# A nanobody against a DUF952 domain-containing protein

The target was a DUF952 domain-containing protein from a Parvularculaceae bacterium, and the starting binder was a 123-residue nanobody. All structures and binding effects described here are predictions, not experimental findings.

Target sequence: MTAIYKILSLADWRGALESGLVPPADIDRRDGFIHLSAEDQVLETARLHFAGREDLVAAEFCAEDFGDHLKWEASRGGALFPHLFAELRADKATLARRLVAADGGFEFGGDVE

Starting binder: QVQLQESGGGLVQAGSSLRLACAATGSSFSDYTMGWYRQAPGKQRGMVAIITPSGTTHYADSVKGRFTISRDNAKNTVYLQMNSLKPEDTATYYCHALNLERSTSASEPYSYWGQGTQVTVSS

Computed backbone of the complex, before any changes:
């Protein structure tokens, strides 16, 4: 299982659990696919694009569950990032964890129920 | 709500060409990421080609150089030009639409599928 992550607000995550669908972020809407992060990318993504936020969750998914809808494509710094060409269903998440501020960036916090 | 209708499938000999079309209903077609997927009996559905709203394309390795996806936003239609067809291209081909631009007021899904069109390539 290859872990990949969606960073979103706790409010959006709880709404997604109720509706069944993770809402696309602004960049997802602009690009026409859902941006995700690998495990070794998620904290830097949070630091670069979500600085100062106290309401963040990283929802974890299994890359293998998405089949050919998931493509690994070059992005920031030439590294490959997972891009999903389908809707992201909340019931595919394996867990969700808070992202908490630490040392000018983020670290993983406790599980979100 | 988006409805998708594929056309252009058929039975052809290896080496032939076919052009699939997928007509979409609904407004804002230019915002959709459109794709073609295929499924042979006993196989999982696999990506063939994708085209984003900006016109960026993605292809499965097995079809690169032979297949071309294109879109005509004025006609709400996406096409798949399939050249140099091989028996292993035999499958049901499905049109897929992903609309991430829809407003927050809708309860509609982001993803829509067509009913499929059969392509059979005989040797």
């Amino acid at each position: 299982m290859t872990a990949i992550y969606k960073i979103l607000s706790l409010a959006d995550w709880r709404g997604a659990l109720e509706s069944g669908l993770v809402p696309p972020a602004d960049i997802d809407r602009r690009d026409g696919f859902i941006h995700l992060s690998a495990e070794d990318q998620v904290l830097e993504t949070a630091r670069l694009h979500f600085a100062g936020r106290e309401d963040l969750v990283a929802a974890e998914f299994c890359a293998e569950d998405f089949g050919d809808h998931l493509k690994w494509e070059a992005s920031r710094g030439g590294a490959l990032f997972p891009h999903l060409f389908a809707e992201l269903r909340a019931d595919k998440a394996t867990l969700a964890r808070r992202l908490v501020a630490a040392d000018g960036g983020f670290e993983f916090g406790g599980d979100v129920e | 709500q988006v409805q998708l209708q594929e056309s252009g499938g058929g039975l052809v000999q290896a080496g032939s060409s076919l052009r699939l079309a997928c007509a979409a209903t609904g407004s804002s077609f230019s915002d959709y990421t459109m794709g073609w997927y295929r499924q042979a009996p006993g196989k999982q559905r696999g990506m063939v080609a994708i085209i984003t709203p900006s016109g960026t394309t993605h292809y499965a390795d097995s079809v690169k150089g032979r297949f071309t996806i294109s879109r005509d936003n004025a006609k709400n239609t996406v096409y798949l030009q399939m050249n140099s067809l091989k028996p292993e291209d035999t499958a049901t081909y499905y049109c897929h639409a992903l609309n991430l631009e829809r407003s927050t007021s809708a309860s509609e899904p982001y993803s829509y599928w067509g009913q499929g069109t059969q392509v059979t390539v005989s040797s």

Residues are numbered sequentially along each chain, without an antibody numbering scheme.

The nanobody lay across a surface made largely of loops. In its CDR3, Leu100 nestled among target Pro24, Asp28, Arg29, Gly32, Phe33 and Ile34, while Leu98 rested against target Phe85 and Ala86. Binder Thr33 hydrogen-bonded to the backbone of target Gly32. Ile50 and His58 of CDR2 also met target Phe85, and framework residues Tyr37, Met47 and Trp113 covered the region around target Asp68, His69 and Lys71.

Each design was made from, and compared with, the best so far, called the reference. All changes were to the binder.

## 1. p.Leu100Ile

For p.Leu100Ile, the computation gave much weaker binding. Leucine had reached from target Pro24 to Ile34, whereas the variant could not be placed reliably. Isoleucine is equally large and hydrophobic but branches closer to the backbone, which suggests that shape mattered here. The change was discarded.

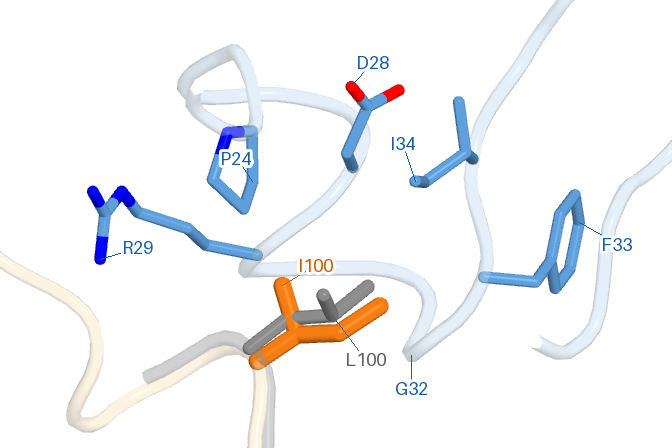
p.Leu100Ile beside target Pro24, Gly32, Phe33 and Ile34, with the old side chain gray, the new one orange and target residues blue. Each close-up shows one of several predicted models, with close polar atoms joined by dashes; the discussion ignores those that don't recur across predictions.

## 2. p.Leu100Glu

Taken on its own, p.Leu100Glu appeared to disfavor predicted binding strongly. No dependable bound arrangement emerged. A carboxylate would probably be poorly solvated against target Phe33 and Ile34, and Asp28 might repel it despite the neighboring Arg29. Leucine stayed.

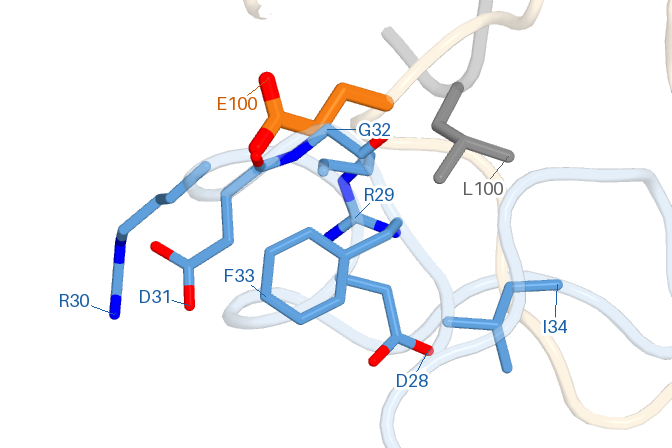
p.Leu100Glu laid onto the earlier design's pose, near target Asp28, Arg29, Phe33 and Ile34.

## 3. p.Thr33Ile/p.Leu98Val

With p.Thr33Ile/p.Leu98Val, the binder was predicted to hold the target far less tightly, and its position became uncertain. Isoleucine lacks the hydroxyl with which Thr33 presumably bonded to target Gly32, and valine has less reach toward target Phe85 and Ala86. This design could not apportion the loss, and neither change was kept.

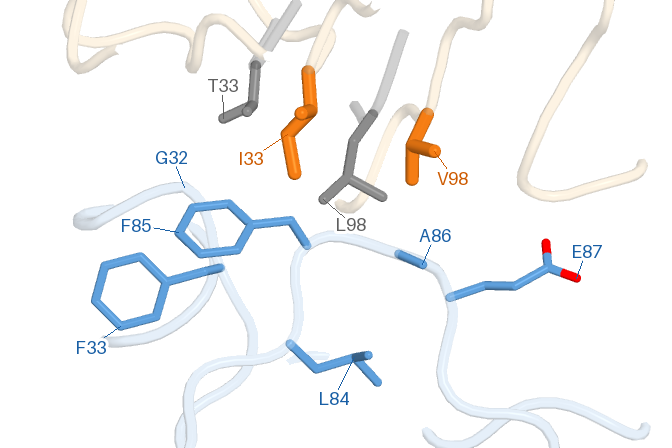
p.Thr33Ile/p.Leu98Val with target Gly32, Phe85 and Ala86.

## 4. p.Thr33Leu

The predicted outcome of p.Thr33Leu was a large loss of affinity. The CDR1 threonine had bonded to the backbone of target Gly32; with leucine, no convincing complex was found. A bulkier, nonpolar side chain might both crowd that backbone and deprive it of a polar partner. The reference stood.

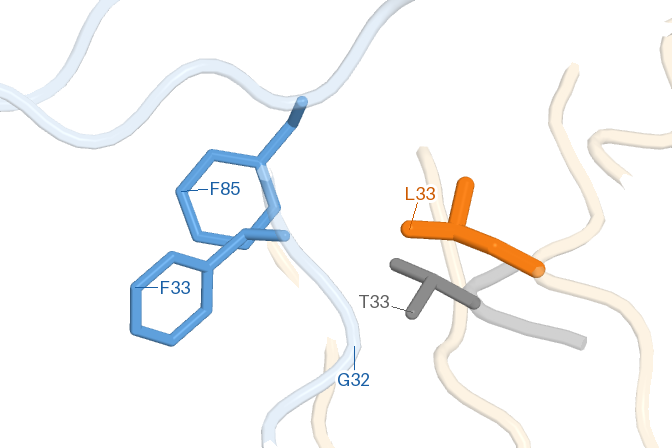
p.Thr33Leu near target Gly32, Phe33 and Phe85.

## 5. p.Pro109Thr

There was reason to expect that p.Pro109Thr would leave binding about the same. This CDR3 proline had only grazed target Leu21 and Glu87, and threonine grazed Glu87 alone. Elsewhere, binder His58 settled against target Glu73, Ala106 met target Ser19, and the Tyr59 backbone bonded to target Lys71, while the Ser111 backbone lost its hydrogen bond to Glu87. These shifts may have offset one another. Proline was retained.

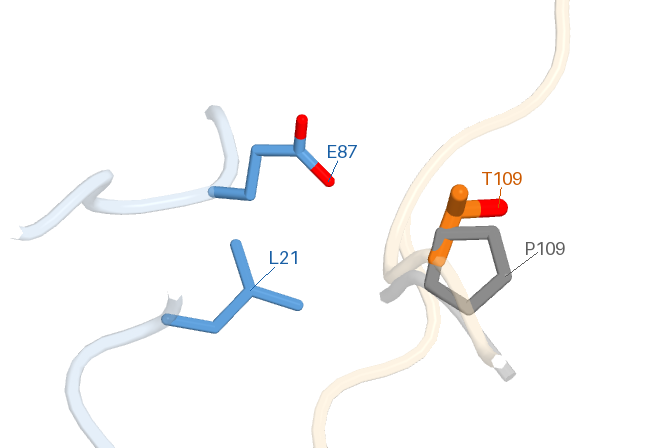
p.Pro109Thr beside target Leu21 and Glu87.

## 6. p.Leu98Val

Computed binding for p.Leu98Val was much weaker. Leucine had lain against target Phe85 and Ala86, and the variant had no well-defined placement. Shortening this side chain was thus damaging even with Thr33 intact, probably because valine left the hydrophobic contact unfilled. The change was dropped.

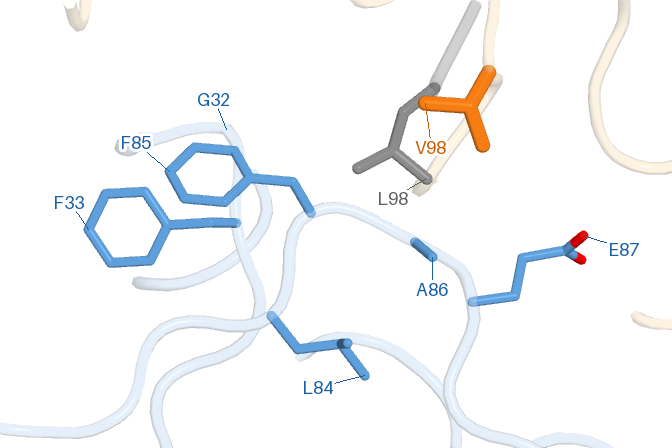
p.Leu98Val facing target Phe85 and Ala86.

## 7. p.Leu100Asp/p.Pro109Asp

Taken together, p.Leu100Asp/p.Pro109Asp appeared highly unfavorable to modelled binding. The complex could not be predicted with assurance. One aspartate replaced the leucine beside target Phe33 and Ile34, and the other replaced a proline near the acidic target Glu87. The earlier glutamate result made position 100 the likelier cause, although this was not isolated. Both were rejected.

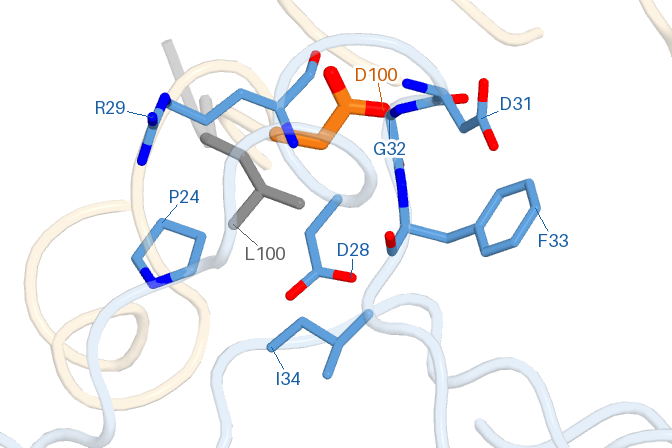
p.Leu100Asp laid onto the earlier design's pose, among target Pro24, Asp28, Phe33 and Ile34.

## 8. p.Thr33Ser/p.Leu98Phe

With p.Thr33Ser/p.Leu98Phe, the binder was expected to bind far less tightly, and no trustworthy pose resulted. Serine kept a hydroxyl for target Gly32 but lacked threonine's methyl group. Phenylalanine may have been too bulky for leucine's place against target Phe85 and Ala86. Either could have been responsible, and neither was carried forward.

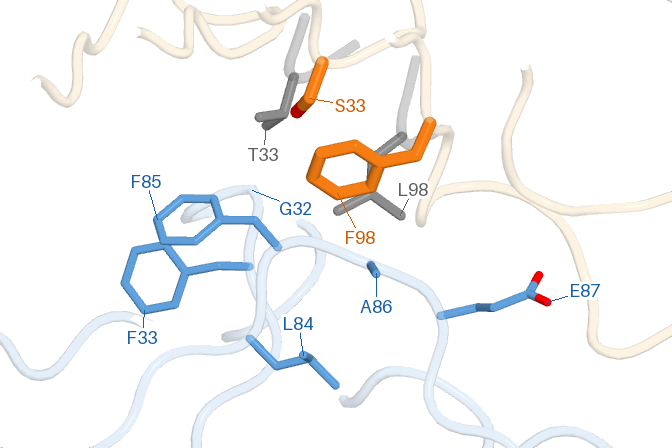
p.Thr33Ser/p.Leu98Phe with target Gly32, Phe85 and Ala86.

## 9. p.Leu100Phe/p.Tyr110His

For p.Leu100Phe/p.Tyr110His, the prediction was a loss of affinity, though a less severe one than the preceding losses. Tyr110, in CDR3, had leaned on target Leu21, Pro24 and Glu87, bonding to Glu87 through its backbone. The variant's contacts could not be assigned reliably. A rigid ring may have fitted the Leu100 site poorly, but histidine's share remained unknown. The reference was unchanged.

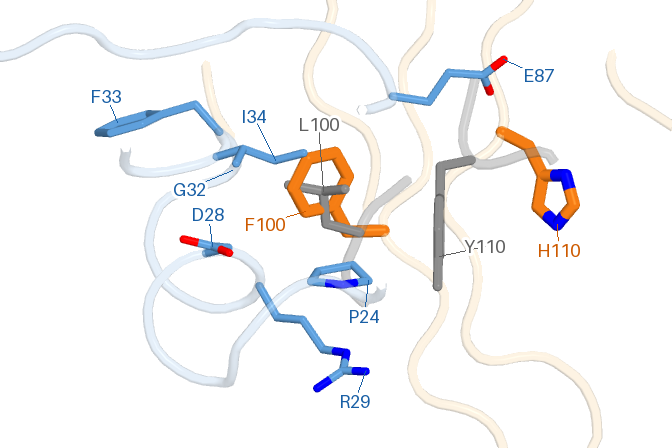
p.Leu100Phe/p.Tyr110His near target Pro24, Phe33, Ile34 and Glu87.

## 10. p.Glu101Val

There were grounds to expect that p.Glu101Val would strengthen binding. Both glutamate and valine at this CDR3 position touched Arg29, in a target helix, so the contacts did not explain the gain. Glutamate had shown no salt bridge there, and valine may have covered the arginine's aliphatic stem at a lower desolvation cost. This design became the reference.

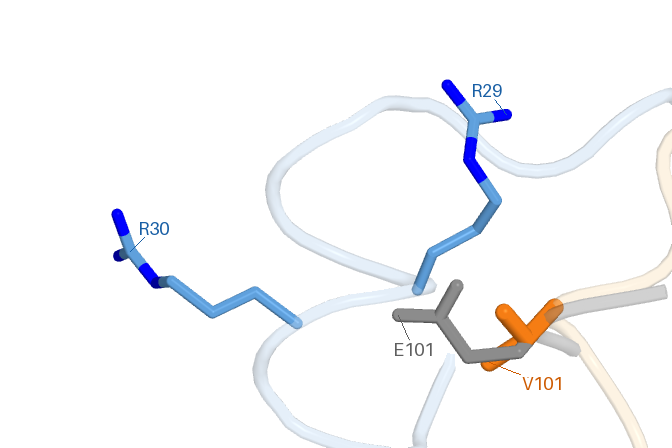
p.Glu101Val beside target Arg29 and Arg30.

## 11. p.Leu100Val/p.Val101Ile

The calculation for p.Leu100Val/p.Val101Ile indicated much weaker binding. Val100 still met target Pro24, Asp28, Arg29 and Gly32 but no longer reached Phe33 or Ile34. Ile101 preserved the contact with Arg29, while the backbone of binder Tyr110 lost its hydrogen bond to target Glu87. The shortened reach at position 100 was a plausible, though unisolated, cause. The reference kept Leu100 and Val101.

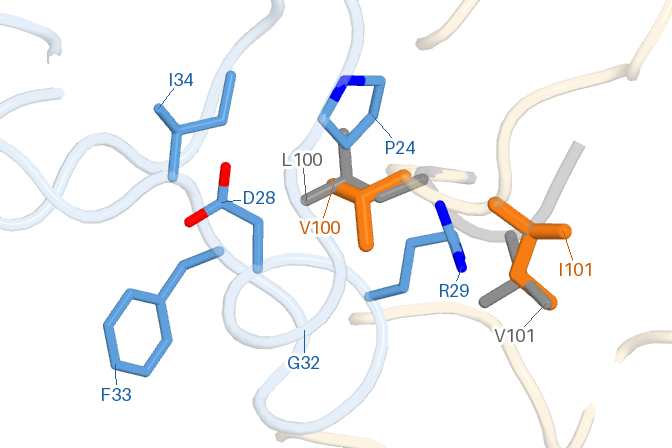
p.Leu100Val/p.Val101Ile with target Pro24, Arg29, Phe33 and Ile34.

## 12. p.Tyr110Gly

By itself, p.Tyr110Gly appeared to favor binding in the model. Glycine gave up the tyrosine's packing against target Leu21, Pro24 and Glu87 but kept the backbone hydrogen bond to Glu87.

The wider interface shifted. Binder Thr52 met target Asp31, His58 met target Phe33, and the Tyr59 backbone bonded to target Lys71. Binder Met47 lost its backbone bond to target Asp68, and Leu100 withdrew from Asp28 and Arg29. Removing the ring may have let the nanobody settle with CDR2 closer to the target. Gly110 joined Val101 in the new reference.

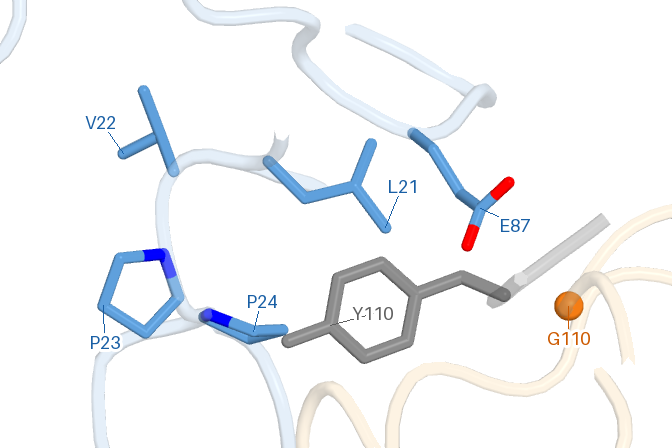
p.Tyr110Gly near target Leu21, Pro24 and Glu87.

## 13. p.His96Pro/p.Gly110Ser

With p.His96Pro/p.Gly110Ser, the modelled binder bound far less tightly and lacked a credible position. His96, at the base of CDR3, had rested against target His69, and the Gly110 backbone had bonded to target Glu87. Proline could have distorted the loop's base, or serine could have restricted a conformation open to glycine. The effects were inseparable, and both changes were discarded.

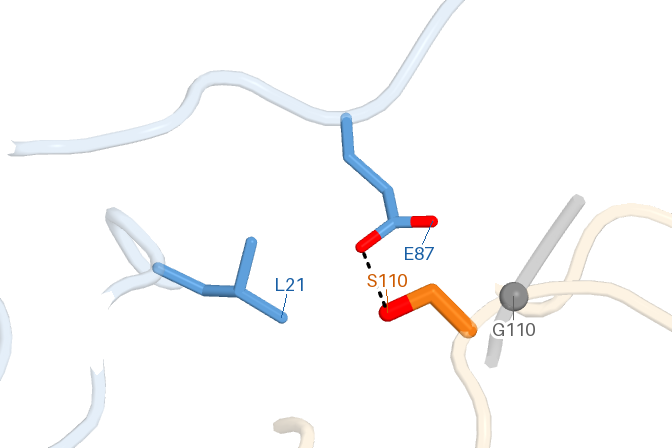
p.Gly110Ser beside target Leu21 and Glu87.

## 14. p.Tyr59Asn/p.Leu98Lys

A large loss of affinity was predicted for p.Tyr59Asn/p.Leu98Lys, and the binding geometry was unresolved. Tyr59, in CDR2, had bonded to target Lys71 through its backbone, which asparagine could in principle also do. Lysine brought a charge to the nonpolar target Phe85 and Ala86, making it the more probable cause, though it was not tested alone. Neither was kept.

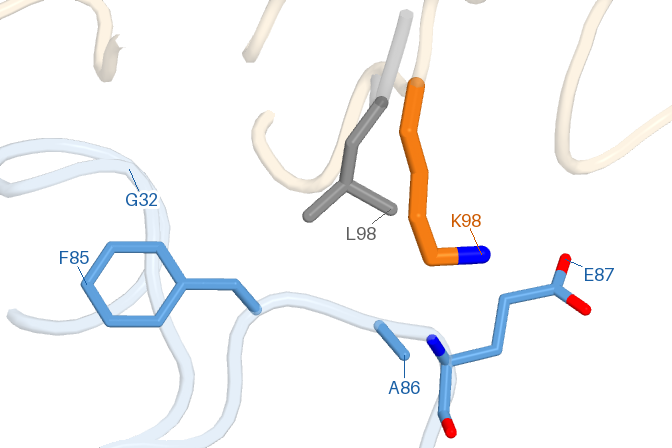
p.Leu98Lys near target Phe85, Ala86 and Glu87.

## 15. p.Thr33Ile

There was reason to expect that p.Thr33Ile would make binding much weaker. No reliable complex was obtained, this time with Leu98 intact. Isoleucine shares threonine's branching but has an ethyl group in place of the hydroxyl, so the lost bond to target Gly32, the added bulk or both probably mattered. Threonine remained.

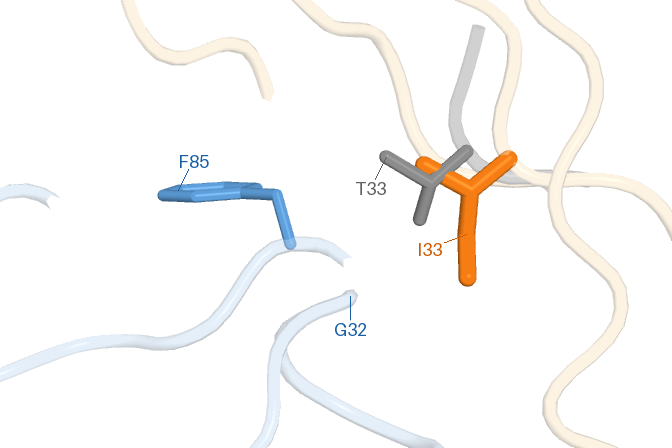
p.Thr33Ile with target Gly32 and Phe85.

## 16. p.Thr104Val/p.Ser111Ala

Computed binding for p.Thr104Val/p.Ser111Ala was tighter. Thr104 had made no persistent target contact, whereas valine brushed target Ser19 and Leu21. Position 111 touched target Glu87 only lightly, both before and after. Each change removed a hydroxyl from CDR3, perhaps easing desolvation, but such faint contacts did not explain the gain or identify its source. Both were kept.

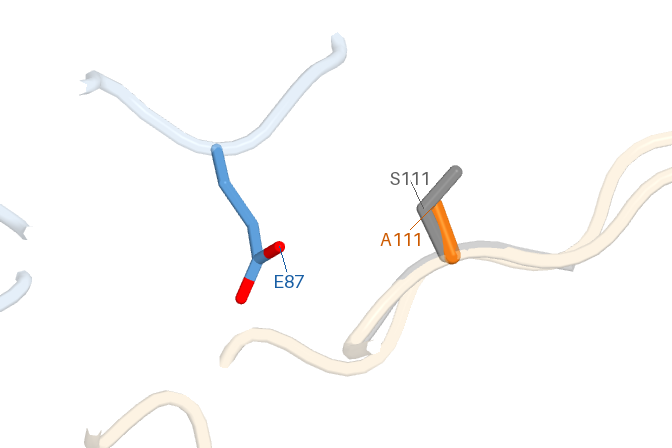
p.Ser111Ala beside target Glu87.

## The resulting design

The best design carried p.Glu101Val/p.Thr104Val/p.Tyr110Gly/p.Ser111Ala. It was predicted to bind far better than the starting nanobody, with a confidently modelled interface.

Final binder: QVQLQESGGGLVQAGSSLRLACAATGSSFSDYTMGWYRQAPGKQRGMVAIITPSGTTHYADSVKGRFTISRDNAKNTVYLQMNSLKPEDTATYYCHALNLVRSVSASEPGAYWGQGTQVTVSS

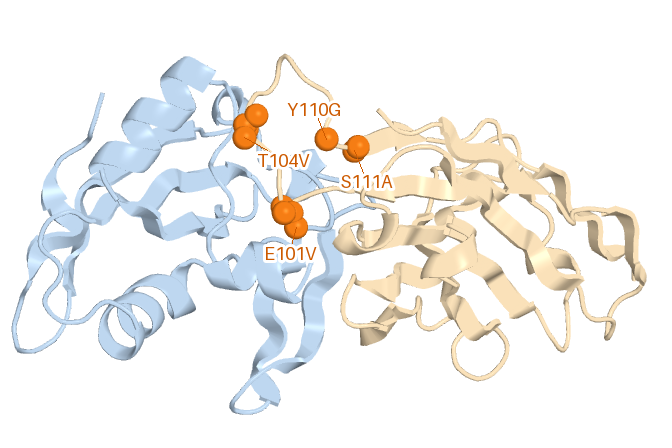
The whole final complex, with the target pale blue, the binder pale orange and side chains that differ from the start as orange spheres.

## What the target asks of a binder

The predictions favored leucine at binder position 100, against target Pro24, Gly32, Phe33 and Ile34, and at position 98, against target Phe85 and Ala86. They also favored threonine at 33, bonded to the target Gly32 backbone. Every design that altered one of these fared worse, even with a conservative substitution.

In the final model, binder Tyr37, Arg45, His96 and Trp113 gathered around target His69, and Arg45 formed a salt bridge with target Asp68. Binder Met47, Ile50 and His58 covered target Phe85, with His58 also bonding to target Glu73. Binder Ser103 bonded to target Glu87, and Ala106 paired backbone to backbone with target Ser19. These positions were not varied individually, so their preferences remained open.

Predicted gains came from CDR3 residues beyond the two leucines: valine at 101, glycine at 110 with its backbone bond to Glu87 preserved, and Val104 with Ala111 as a pair. The models thus favored small or nonpolar residues at these positions, while arguing against charge, shortening or altered shape at 98 and 100, and against larger hydrophobic side chains at 33.